Changing an antibody Fv against a Tropicimonas acylphosphatase

The starting design was an antibody Fv lying across a helix and a neighboring strand of acylphosphatase from Tropicimonas. Every structure and binding outcome here was computed, with nothing measured experimentally.

Target (possibly one domain of the protein): MEWDVVKVRVHGRVQGVGYRAWCREEAAVRGLNGWVRNESDGSVTVLIAGPTSTVAEMARLLEHGPSAARVTEVESAHHSGKVAQGFRIEL

Starting Fv: VH: EVQLVESGGGLVQPGGSLRLSCAASGFTFSIYLMHWVRQAPGKGLEWVAYIYIRRGETYYADSVKGRFTISADTSKNTAYLQMNSLRAEDTAVYYCARSLGRIEFFFGTLAYWGQGTLVTVSS VL: DIQMTQSPSSLSASVGDRVTITCRASQSISNYLAWYQQKPGKAPKLLIYSTVVLESGVPSRFSGSRSGTDFTLTISSLQPEDFATYYCQQSYDTSSLTFGQGTKVEIK

Structure prediction before any mutation:
């Protein structure tokens, strides 16, 4: 099974709306590794690693976020490097 | 509620020009990719071009490069395909389509399609 | 360009049959493979993206799978509304998207 590592950055009304907690829960249910973090510019960065199709499903969810979020812009890039097992919220 | 409506197809002589329009509604037009895909009568699907609207970046199939130009007008939520130096092999139904998502992972997957507009290139 | 070769070109089947359509990529495309359904006179409809993920509203009798560069669309129990032409499409090379030539599924 092909494996992918993708870093996603979401902009908009995405902090203070439960984005990180929602992201961790959705990633954990899917068995994805990675992390989610608030950025100083108000954006949220998410790293997701796992089977390519599972990463695709999660990436589509990240474009919308939880119901309280308003995502206006999304960026992504493939990421090189090791990703620790488990999914966590980072500072 | 995503809707795409093509127009501008018709009969044109070889060497002629035609401009197709794709009016879009039900989504934020400027942050997605718009594609043109064509289908010759009785044949399969052939990707033609796409535009990354926000960045103005365009890509073309080799078969149309130099002859076709894709563009978008965000004030009208409309994508265009300007077709010049038309040939008989350009005869097809032309569909516009929107990308599945807003990230690179989804740029090449075509989730929403218009009804198509027929272009016939014949003397 | 990445060539996508579908087989068979056409098939005849009865309602209730299990139908299998294959698509072979000329090189590795990872899981960047979509399946579309097209009925006569209509635009294509996205069925499956990323090899296995069903688009919203697509019945669960449709499924996708992969073995290396060979991709399979399966309809577990063919319904009357499934008689159509099916296309695979790679999106691995975003500078040159390519479709398979199509597989027509007809009433036996």
């Amino acid at each position: 099974m092909e494996w992918d590592v993708v870093k996603v950055r979401v902009h908009g009304r995405v902090q203070g709306v439960g984005y990180r907690a929602w992201c961790r829960e959705e990633a954990a249910v899917r068995g994805l590794n990675g992390w989610v973090r608030n950025e100083s510019d108000g954006s949220v960065t998410v790293l997701i690693a796992g089977p390519t199709s599972t990463v695709a499903e999660m990436a589509r969810l990240l474009e919308h976020g939880p119901s309280a979020a308003r995502v206006t812009e999304v960026e992504s890039a493939h990421h090189s490097g090791k990703v620790a097992q488990g999914f966590r919220i980072e500072l | 509620e995503v809707q795409l409506v093509e127009s501008g197809g018709g009969l044109v002589q070889p060497g002629g020009s035609l401009r197709l329009s794709c009016a879009a509604s039900g989504f934020t037009f400027s942050i997605y990719l718009m594609h043109w895909v064509r289908q010759a009568p009785g044949k399969g699907l052939e990707w033609v071009a796409y535009i990354y609207i926000r960045r103005g970046e365009t890509y073309y199939a080799d078969s149309v490069k130099g002859r076709f130009t894709i563009s978008a007008d965000t004030s009208k939520n409309t994508a265009y395909l300007q077709m010049n130096s038309l040939r008989a092999e350009d005869t097809a139904v032309y569909y516009c389509a929107r990308s599945l998502g807003r990230i690179e992972f989804f740029f090449g997957t075509l989730a929403y399609w218009g009804q198509g507009t027929l272009v016939t290139v014949s003397s | 360009d990445i060539q996508m070769t579908q087989s068979p070109s056409s098939l005849s089947a009865s309602v209730g049959d299990r139908v299998t359509i294959t698509c072979r990529a000329s090189q590795s495309i990872s899981n960047y493979l979509a399946w579309y359904q097209q009925k006569p006179g209509k635009a294509p409809k996205l069925l499956i993206y990323s090899t296995v993920v069903l688009e919203s509203g697509v019945p669960s009798r449709f499924s996708g799978s992969r073995s290396g560069t060979d991709f399979t669309l399966t309809i577990s129990s063919l319904q009357p509304e499934d008689f159509a032409t099916y296309y695979c499409q790679q999106s691995y090379d975003t500078s040159s998207l390519t479709f398979g030539q199509g597989t027509k599924v007809e009433i036996k």

Numbering runs sequentially along each chain. Antibody residues carry VH or VL, and the rest belong to the target.

CDR-H3 bridged the helix and strand: VH Arg102 hydrogen-bonded to Glu63 and the Val71 backbone, VH Ile103 lay between Ala59 and Ser76, and VH Phe106 covered the helix. Salt bridges joined VH Arg54 to Glu73, VL Glu55 to Arg60, and VL Arg66 to Glu2. Each variant was built on and compared with the best design so far, called the reference.

The first variant was VH F105L/VL N31S. VH Phe105 in CDR-H3 had rested on Val6 and Ala56, and VL Asn31 in CDR-L1 on Thr52. The pair was a predicted gain and became the reference. The leucine only grazed Asp4, Ala56, Ala59 and His78, and the serine only grazed Glu2 and Thr52. Lighter contact does not explain a gain, though smaller side chains may have eased crowding.

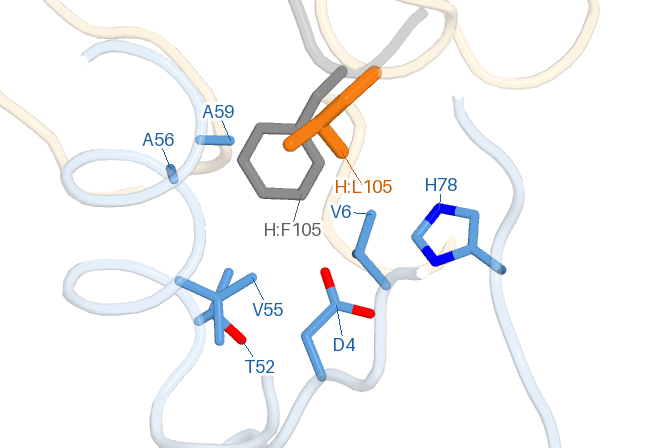
VH F105L near Val6, Ala56 and His78, with the old side chain gray, the new one orange and target residues blue. Dashes in these pictures mark polar contacts in a single prediction; the text goes by what most predictions agree on, which may be fewer bonds.

VH R55Y/E104R changed a CDR-H2 arginine with no lasting target contact and a CDR-H3 glutamate whose backbone hydrogen-bonded to Ser76. It was predicted to be harmless, and the reference stayed. The tyrosine also found no partner, and VH Arg104 only brushed Ser76. VH Arg102 traded its Val71 bond for a salt bridge with Glu63, so gains and losses may have canceled.

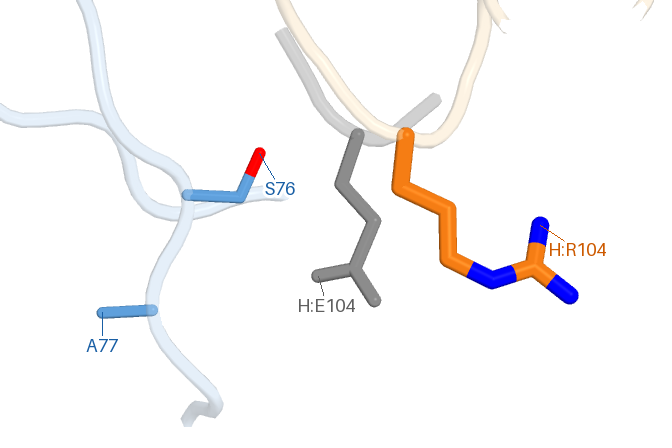
VH E104R beside Ser76 and Ala77.

In VH R54Y/VL Y32F, the original residues had supplied the Glu73 salt bridge and a hydrogen bond to His78, respectively. This variant scored far below the reference, and the model could not place it reliably. Removing a charge and a hydroxyl may have loosened both ends of the strand, but their separate effects are unknown.

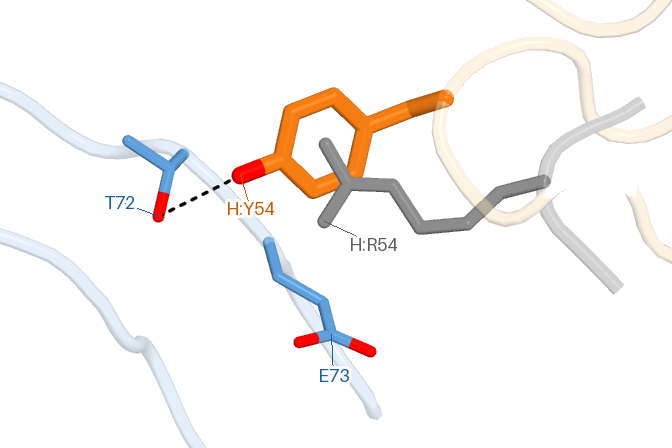
VH R54Y beside Thr72 and Glu73.

VH I103S replaced an isoleucine that lay along Val74, Glu75 and Ser76 and bonded to Glu63 through its backbone. The predicted gain was large, and this became the reference. Serine kept those contacts and added hydrogen bonds to Glu63 and Ser76. A small hydroxyl side chain probably suited this polar gap because it could link helix and strand. Nearby, VH Arg102 gained a salt bridge with Glu63 and VH Arg55 bonded to the Val74 backbone, while VH Arg54 shifted from Glu73 to Thr72.

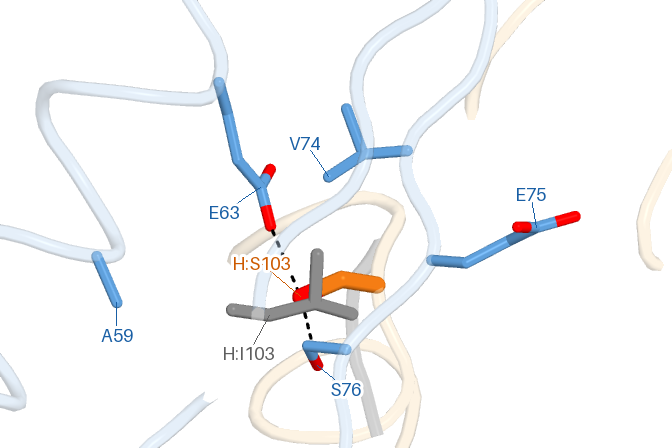
VH I103S among Glu63, Val74, Glu75 and Ser76.

Next came VH R54H/L105M/F106Y. VH Arg54 had leaned on Thr72, VH Leu105 had touched Val6 and made a backbone bond to Ser76, and VH Phe106 had covered Ala59, Arg60 and Glu63. By the model, this variant was much less likely to bind. Methionine kept the leucine's contacts and reached Ala77, but histidine only skimmed Thr72 and Glu73, and tyrosine lost Glu63. The VH Arg102 salt bridge and bonds to the strand backbone also went, suggesting that the loops had been displaced.

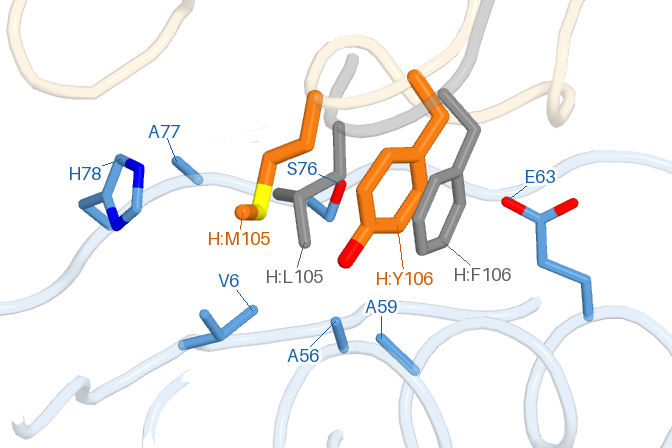
VH L105M/F106Y near Val6, Ala59, Glu63 and Ser76.

VH Y32H/R54H altered a CDR-H1 tyrosine that just reached His64, along with the arginine on Thr72. It scored level with the reference and was not kept. VH His32 made no lasting contact, while VH His54 touched Thr72 and hydrogen-bonded to Glu73. Histidine could evidently be tolerated at VH 54, casting suspicion on the CDR-H3 changes in the previous variant.

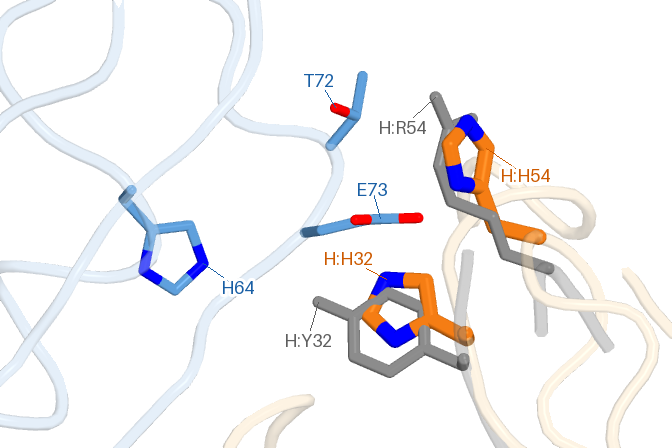
VH Y32H/R54H with His64, Thr72 and Glu73.

VH R54T/L100H again changed the arginine on Thr72, now with a CDR-H3 leucine that lay against Arg60. The predicted effect was neutral, so the reference stood. Threonine hydrogen-bonded to Glu73, and histidine both touched and hydrogen-bonded to Arg60. These polar contacts may have offset the loss of the salt bridge between VH Arg102 and Glu63.

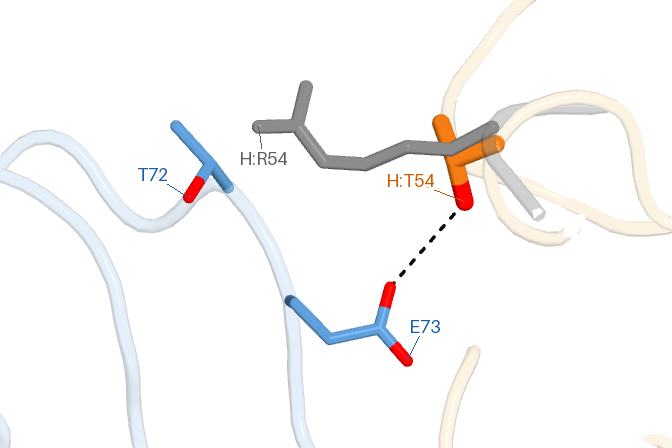
VH R54T next to Thr72 and Glu73.

VH R102D/F106K/VL E55Q changed the arginine holding Glu63 and Val71, the phenylalanine covering the helix, and the CDR-L2 glutamate paired with Arg60. The result was a large predicted loss, with no dependable binding arrangement. Aspartate near Glu63 and lysine near Arg60 would each face a like charge, and glutamine cannot form a salt bridge, so any of the changes could have contributed.

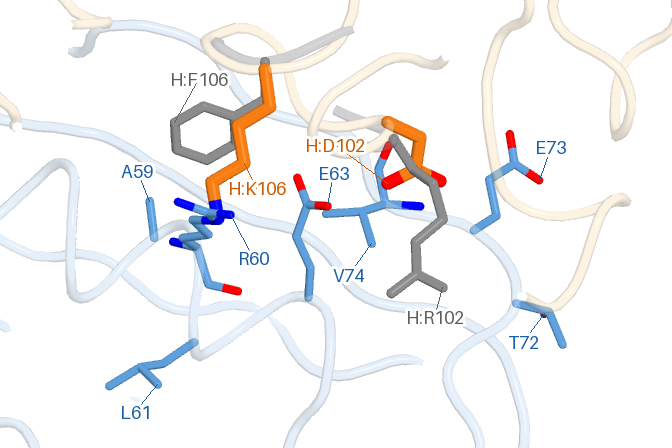
VH R102D/F106K laid onto the earlier design's pose, near Arg60, Glu63 and Glu73.

VH E104K replaced a glutamate that by now hydrogen-bonded with Ser76 through both residues' backbones. It was predicted to be harmful. Lysine only brushed Ser76, and VH Ser103 lost contact with Glu75. Glutamate probably helped hold the loop against the strand. Arginine had been tolerated here, but in an older reference with less bonding to lose, so positive charge alone is a doubtful explanation.

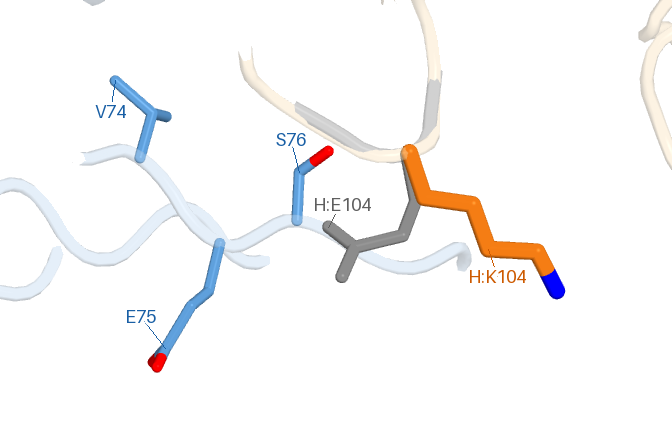
VH E104K alongside Val74, Glu75 and Ser76.

VH L105F restored the starting residue in place of the leucine that touched Val6 and bonded to Ser76. It scored below the reference. The ring reached Val6, Ser76, Ala77 and His78, but the backbone bond to Ser76 disappeared and VH Ser103 sat less closely against the strand. Extra bulk seemed to cost the loop its fit, which suggests that leucine contributed to the first variant's gain.

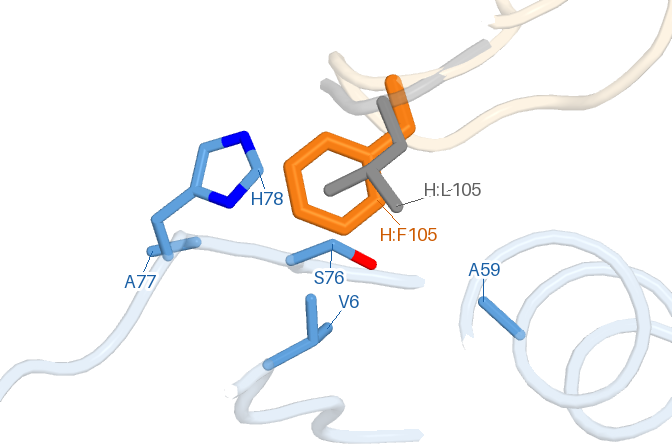
VH L105F near Val6, Ser76, Ala77 and His78.

In VH Y52W/R102H, the CDR-H2 tyrosine had lightly touched Glu73 and Val74, and the arginine had gripped Glu63 and the Val71 backbone. The pair was predicted to be very harmful. Tryptophan found no stable contact. Histidine kept the backbone bond to Glu63 and touched Glu73 and Val74, but lost the salt bridge and the Val71 bond. Its shorter, mostly neutral side chain is a plausible cause, although the tryptophan may share the blame.

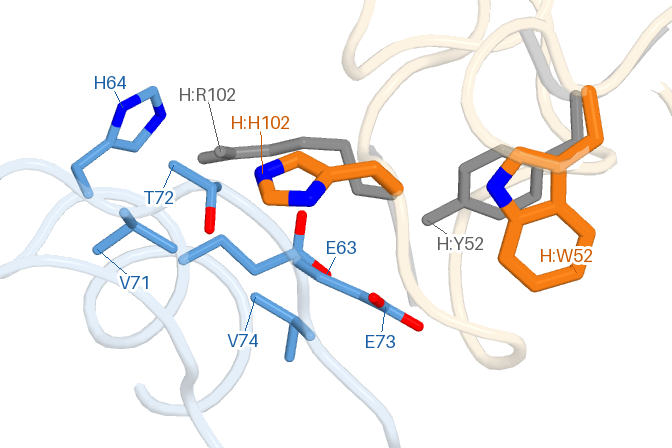
VH Y52W/R102H near Glu63, Val71, Glu73 and Val74.

VH I31Y/VL S30R/V52F worked around the rim. VH Ile31 had grazed Val71 and Thr72, VL Ser30 had hydrogen-bonded to His78, and VL Val52 had touched Thr52 and Ser53. The variant scored above the reference and replaced it. Tyrosine settled on Thr72, arginine lay against His78, and phenylalanine covered Glu2 and Thr52, while VH Arg54 regained its Glu73 salt bridge. Larger side chains may have filled out the edges, though none can be credited individually.

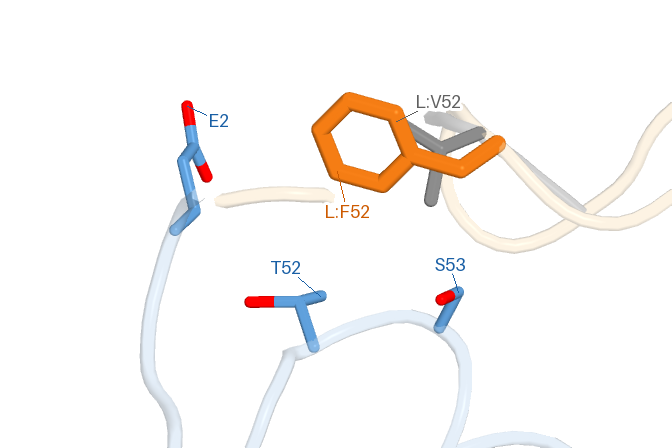
VL V52F beside Glu2, Thr52 and Ser53.

VH E104H/VL S31L changed the glutamate bonded to Ser76 and a serine that just reached Thr52. It was a large predicted loss. Histidine lost the Ser76 bonds, leucine only skimmed Asp4 and Thr52, and VH Tyr31, Arg54 and Arg55 each gave up a contact along the strand. As with lysine at VH 104, the hold on the strand appeared to weaken, though the leucine's part is unknown.

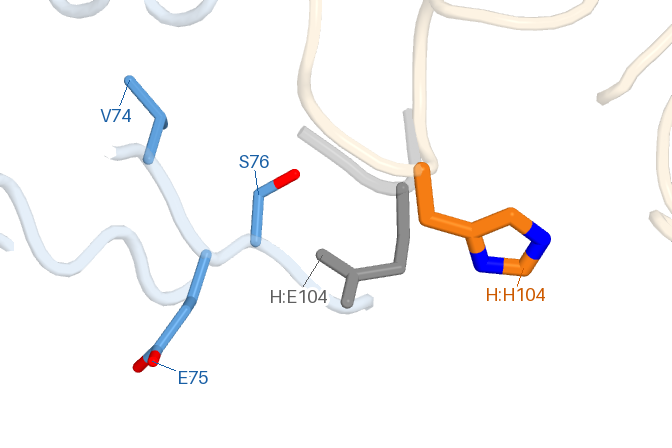
VH E104H by Val74, Glu75 and Ser76.

VH S103Y/F106W replaced the serine linking Glu63 with Ser76 and the phenylalanine then resting on Ala56, Ala59 and Arg60. By the model, binding became far less likely, and no reliable placement emerged. Both replacements were bulkier, and the center of the interface probably lacked room for one or both.

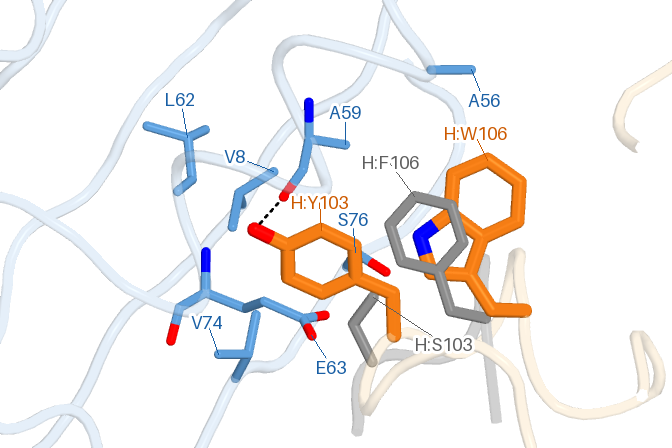
VH S103Y/F106W among Ala56, Ala59, Glu63, Val74 and Ser76.

VH F106V/VL S31K changed the same phenylalanine on the helix, plus the serine near Thr52. It scored far below the reference. Lysine made contact with Glu2 and Thr52, but valine left Ala56, Ala59 and Arg60 and only grazed Glu63. Uncovering that patch of helix was the likelier problem.

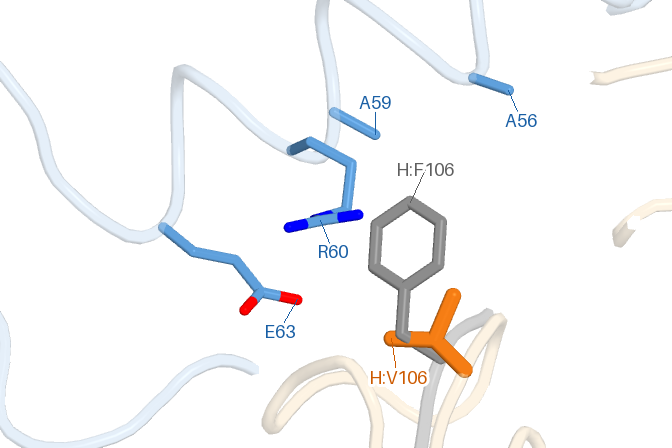
VH F106V facing Ala56, Ala59, Arg60 and Glu63.

In VH Y52Q/G101D/R102N, the tyrosine had brushed Glu73 and Val74, the glycine had brushed Glu63, and the arginine had bonded to Glu63 and Val71 while lying over Glu73 and Val74. The combination was predicted to be very harmful, and its position on the target was uncertain. Removing a positive charge and adding a negative one near these glutamates probably hurt, as might losing glycine's flexibility.

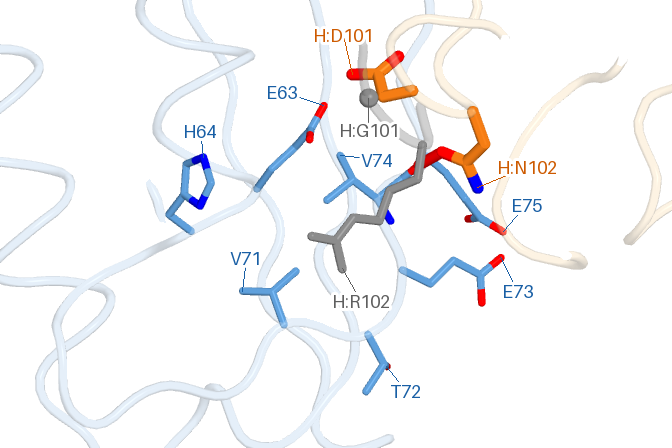
VH G101D/R102N near Glu63, Val71, Glu73 and Val74.

VH F106I changed only the ring covering Ala56, Ala59 and Arg60. A large predicted loss followed. Isoleucine kept Arg60 but neither alanine, VH Arg55 lost its bonds to the strand, and VH Tyr31 picked up contacts with Glu63 and Glu73. Hydrophobicity was apparently not enough. Alanines leave a flat patch on a helix, which a ring probably covers better than a branched side chain.

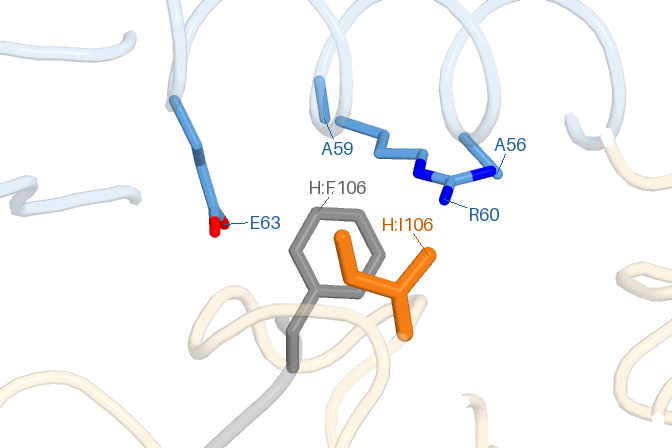
VH F106I facing Ala56, Ala59 and Arg60.

VL R30Y/Y49D replaced the arginine against His78 and a framework tyrosine that touched and hydrogen-bonded to Arg60. It scored below the reference. The new tyrosine kept the His78 contact, but aspartate scarcely reached Arg60. Despite its complementary charge, it was probably too short to do the tyrosine's job.

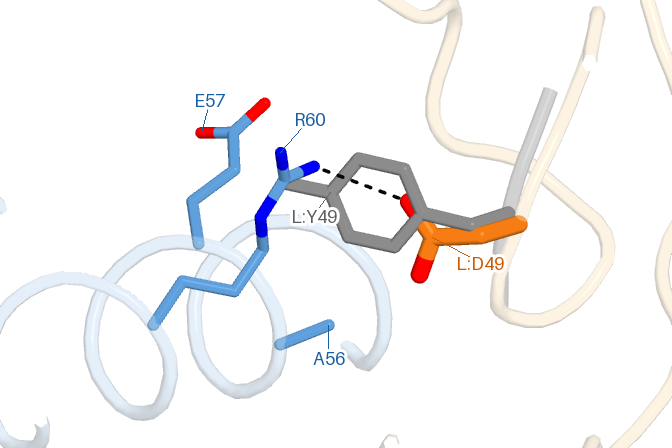
VL Y49D near Ala56, Glu57 and Arg60.

The best design overall carried VH I31Y/I103S/F105L and VL S30R/N31S/V52F. It scored far above the start, with a confidently predicted interface.

Final Fv: VH: EVQLVESGGGLVQPGGSLRLSCAASGFTFSYYLMHWVRQAPGKGLEWVAYIYIRRGETYYADSVKGRFTISADTSKNTAYLQMNSLRAEDTAVYYCARSLGRSELFFGTLAYWGQGTLVTVSS VL: DIQMTQSPSSLSASVGDRVTITCRASQSIRSYLAWYQQKPGKAPKLLIYSTFVLESGVPSRFSGSRSGTDFTLTISSLQPEDFATYYCQQSYDTSSLTFGQGTKVEIK

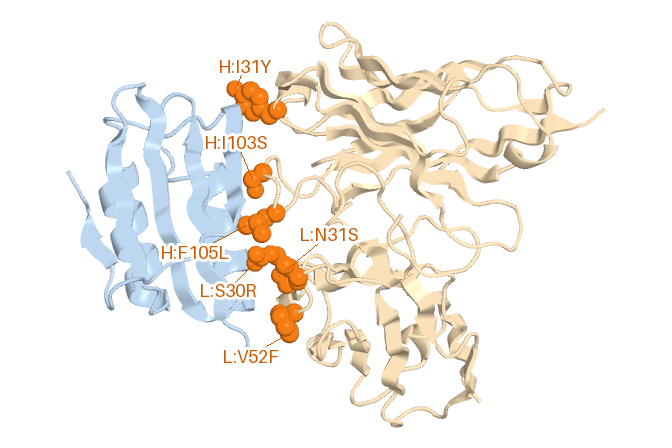
The final complex, with the target pale blue, the Fv pale orange and side chains that differ from the start as orange spheres.

For this target, the predictions favor a closely fitted CDR-H3 between helix and strand. Single changes support serine at VH 103 to link Glu63 and Ser76, glutamate at VH 104 to hold Ser76, leucine at VH 105 against Val6, and phenylalanine at VH 106 over Ala56, Ala59 and Arg60. Combined changes also point to arginine at VH 102 for Glu63 and the Val71 backbone, and to VL Tyr49 and VL Glu55 around Arg60.

The rim looked more forgiving. VH 54 accepted arginine, histidine or threonine near Glu73, and larger residues facing Thr72, His78 and Thr52 were favored as a group. The predictions argue against extra bulk at VH 103 and 105, branched side chains at VH 106, acidic residues facing Glu63, and changes that gain surface contact at the cost of hydrogen bonds to the strand.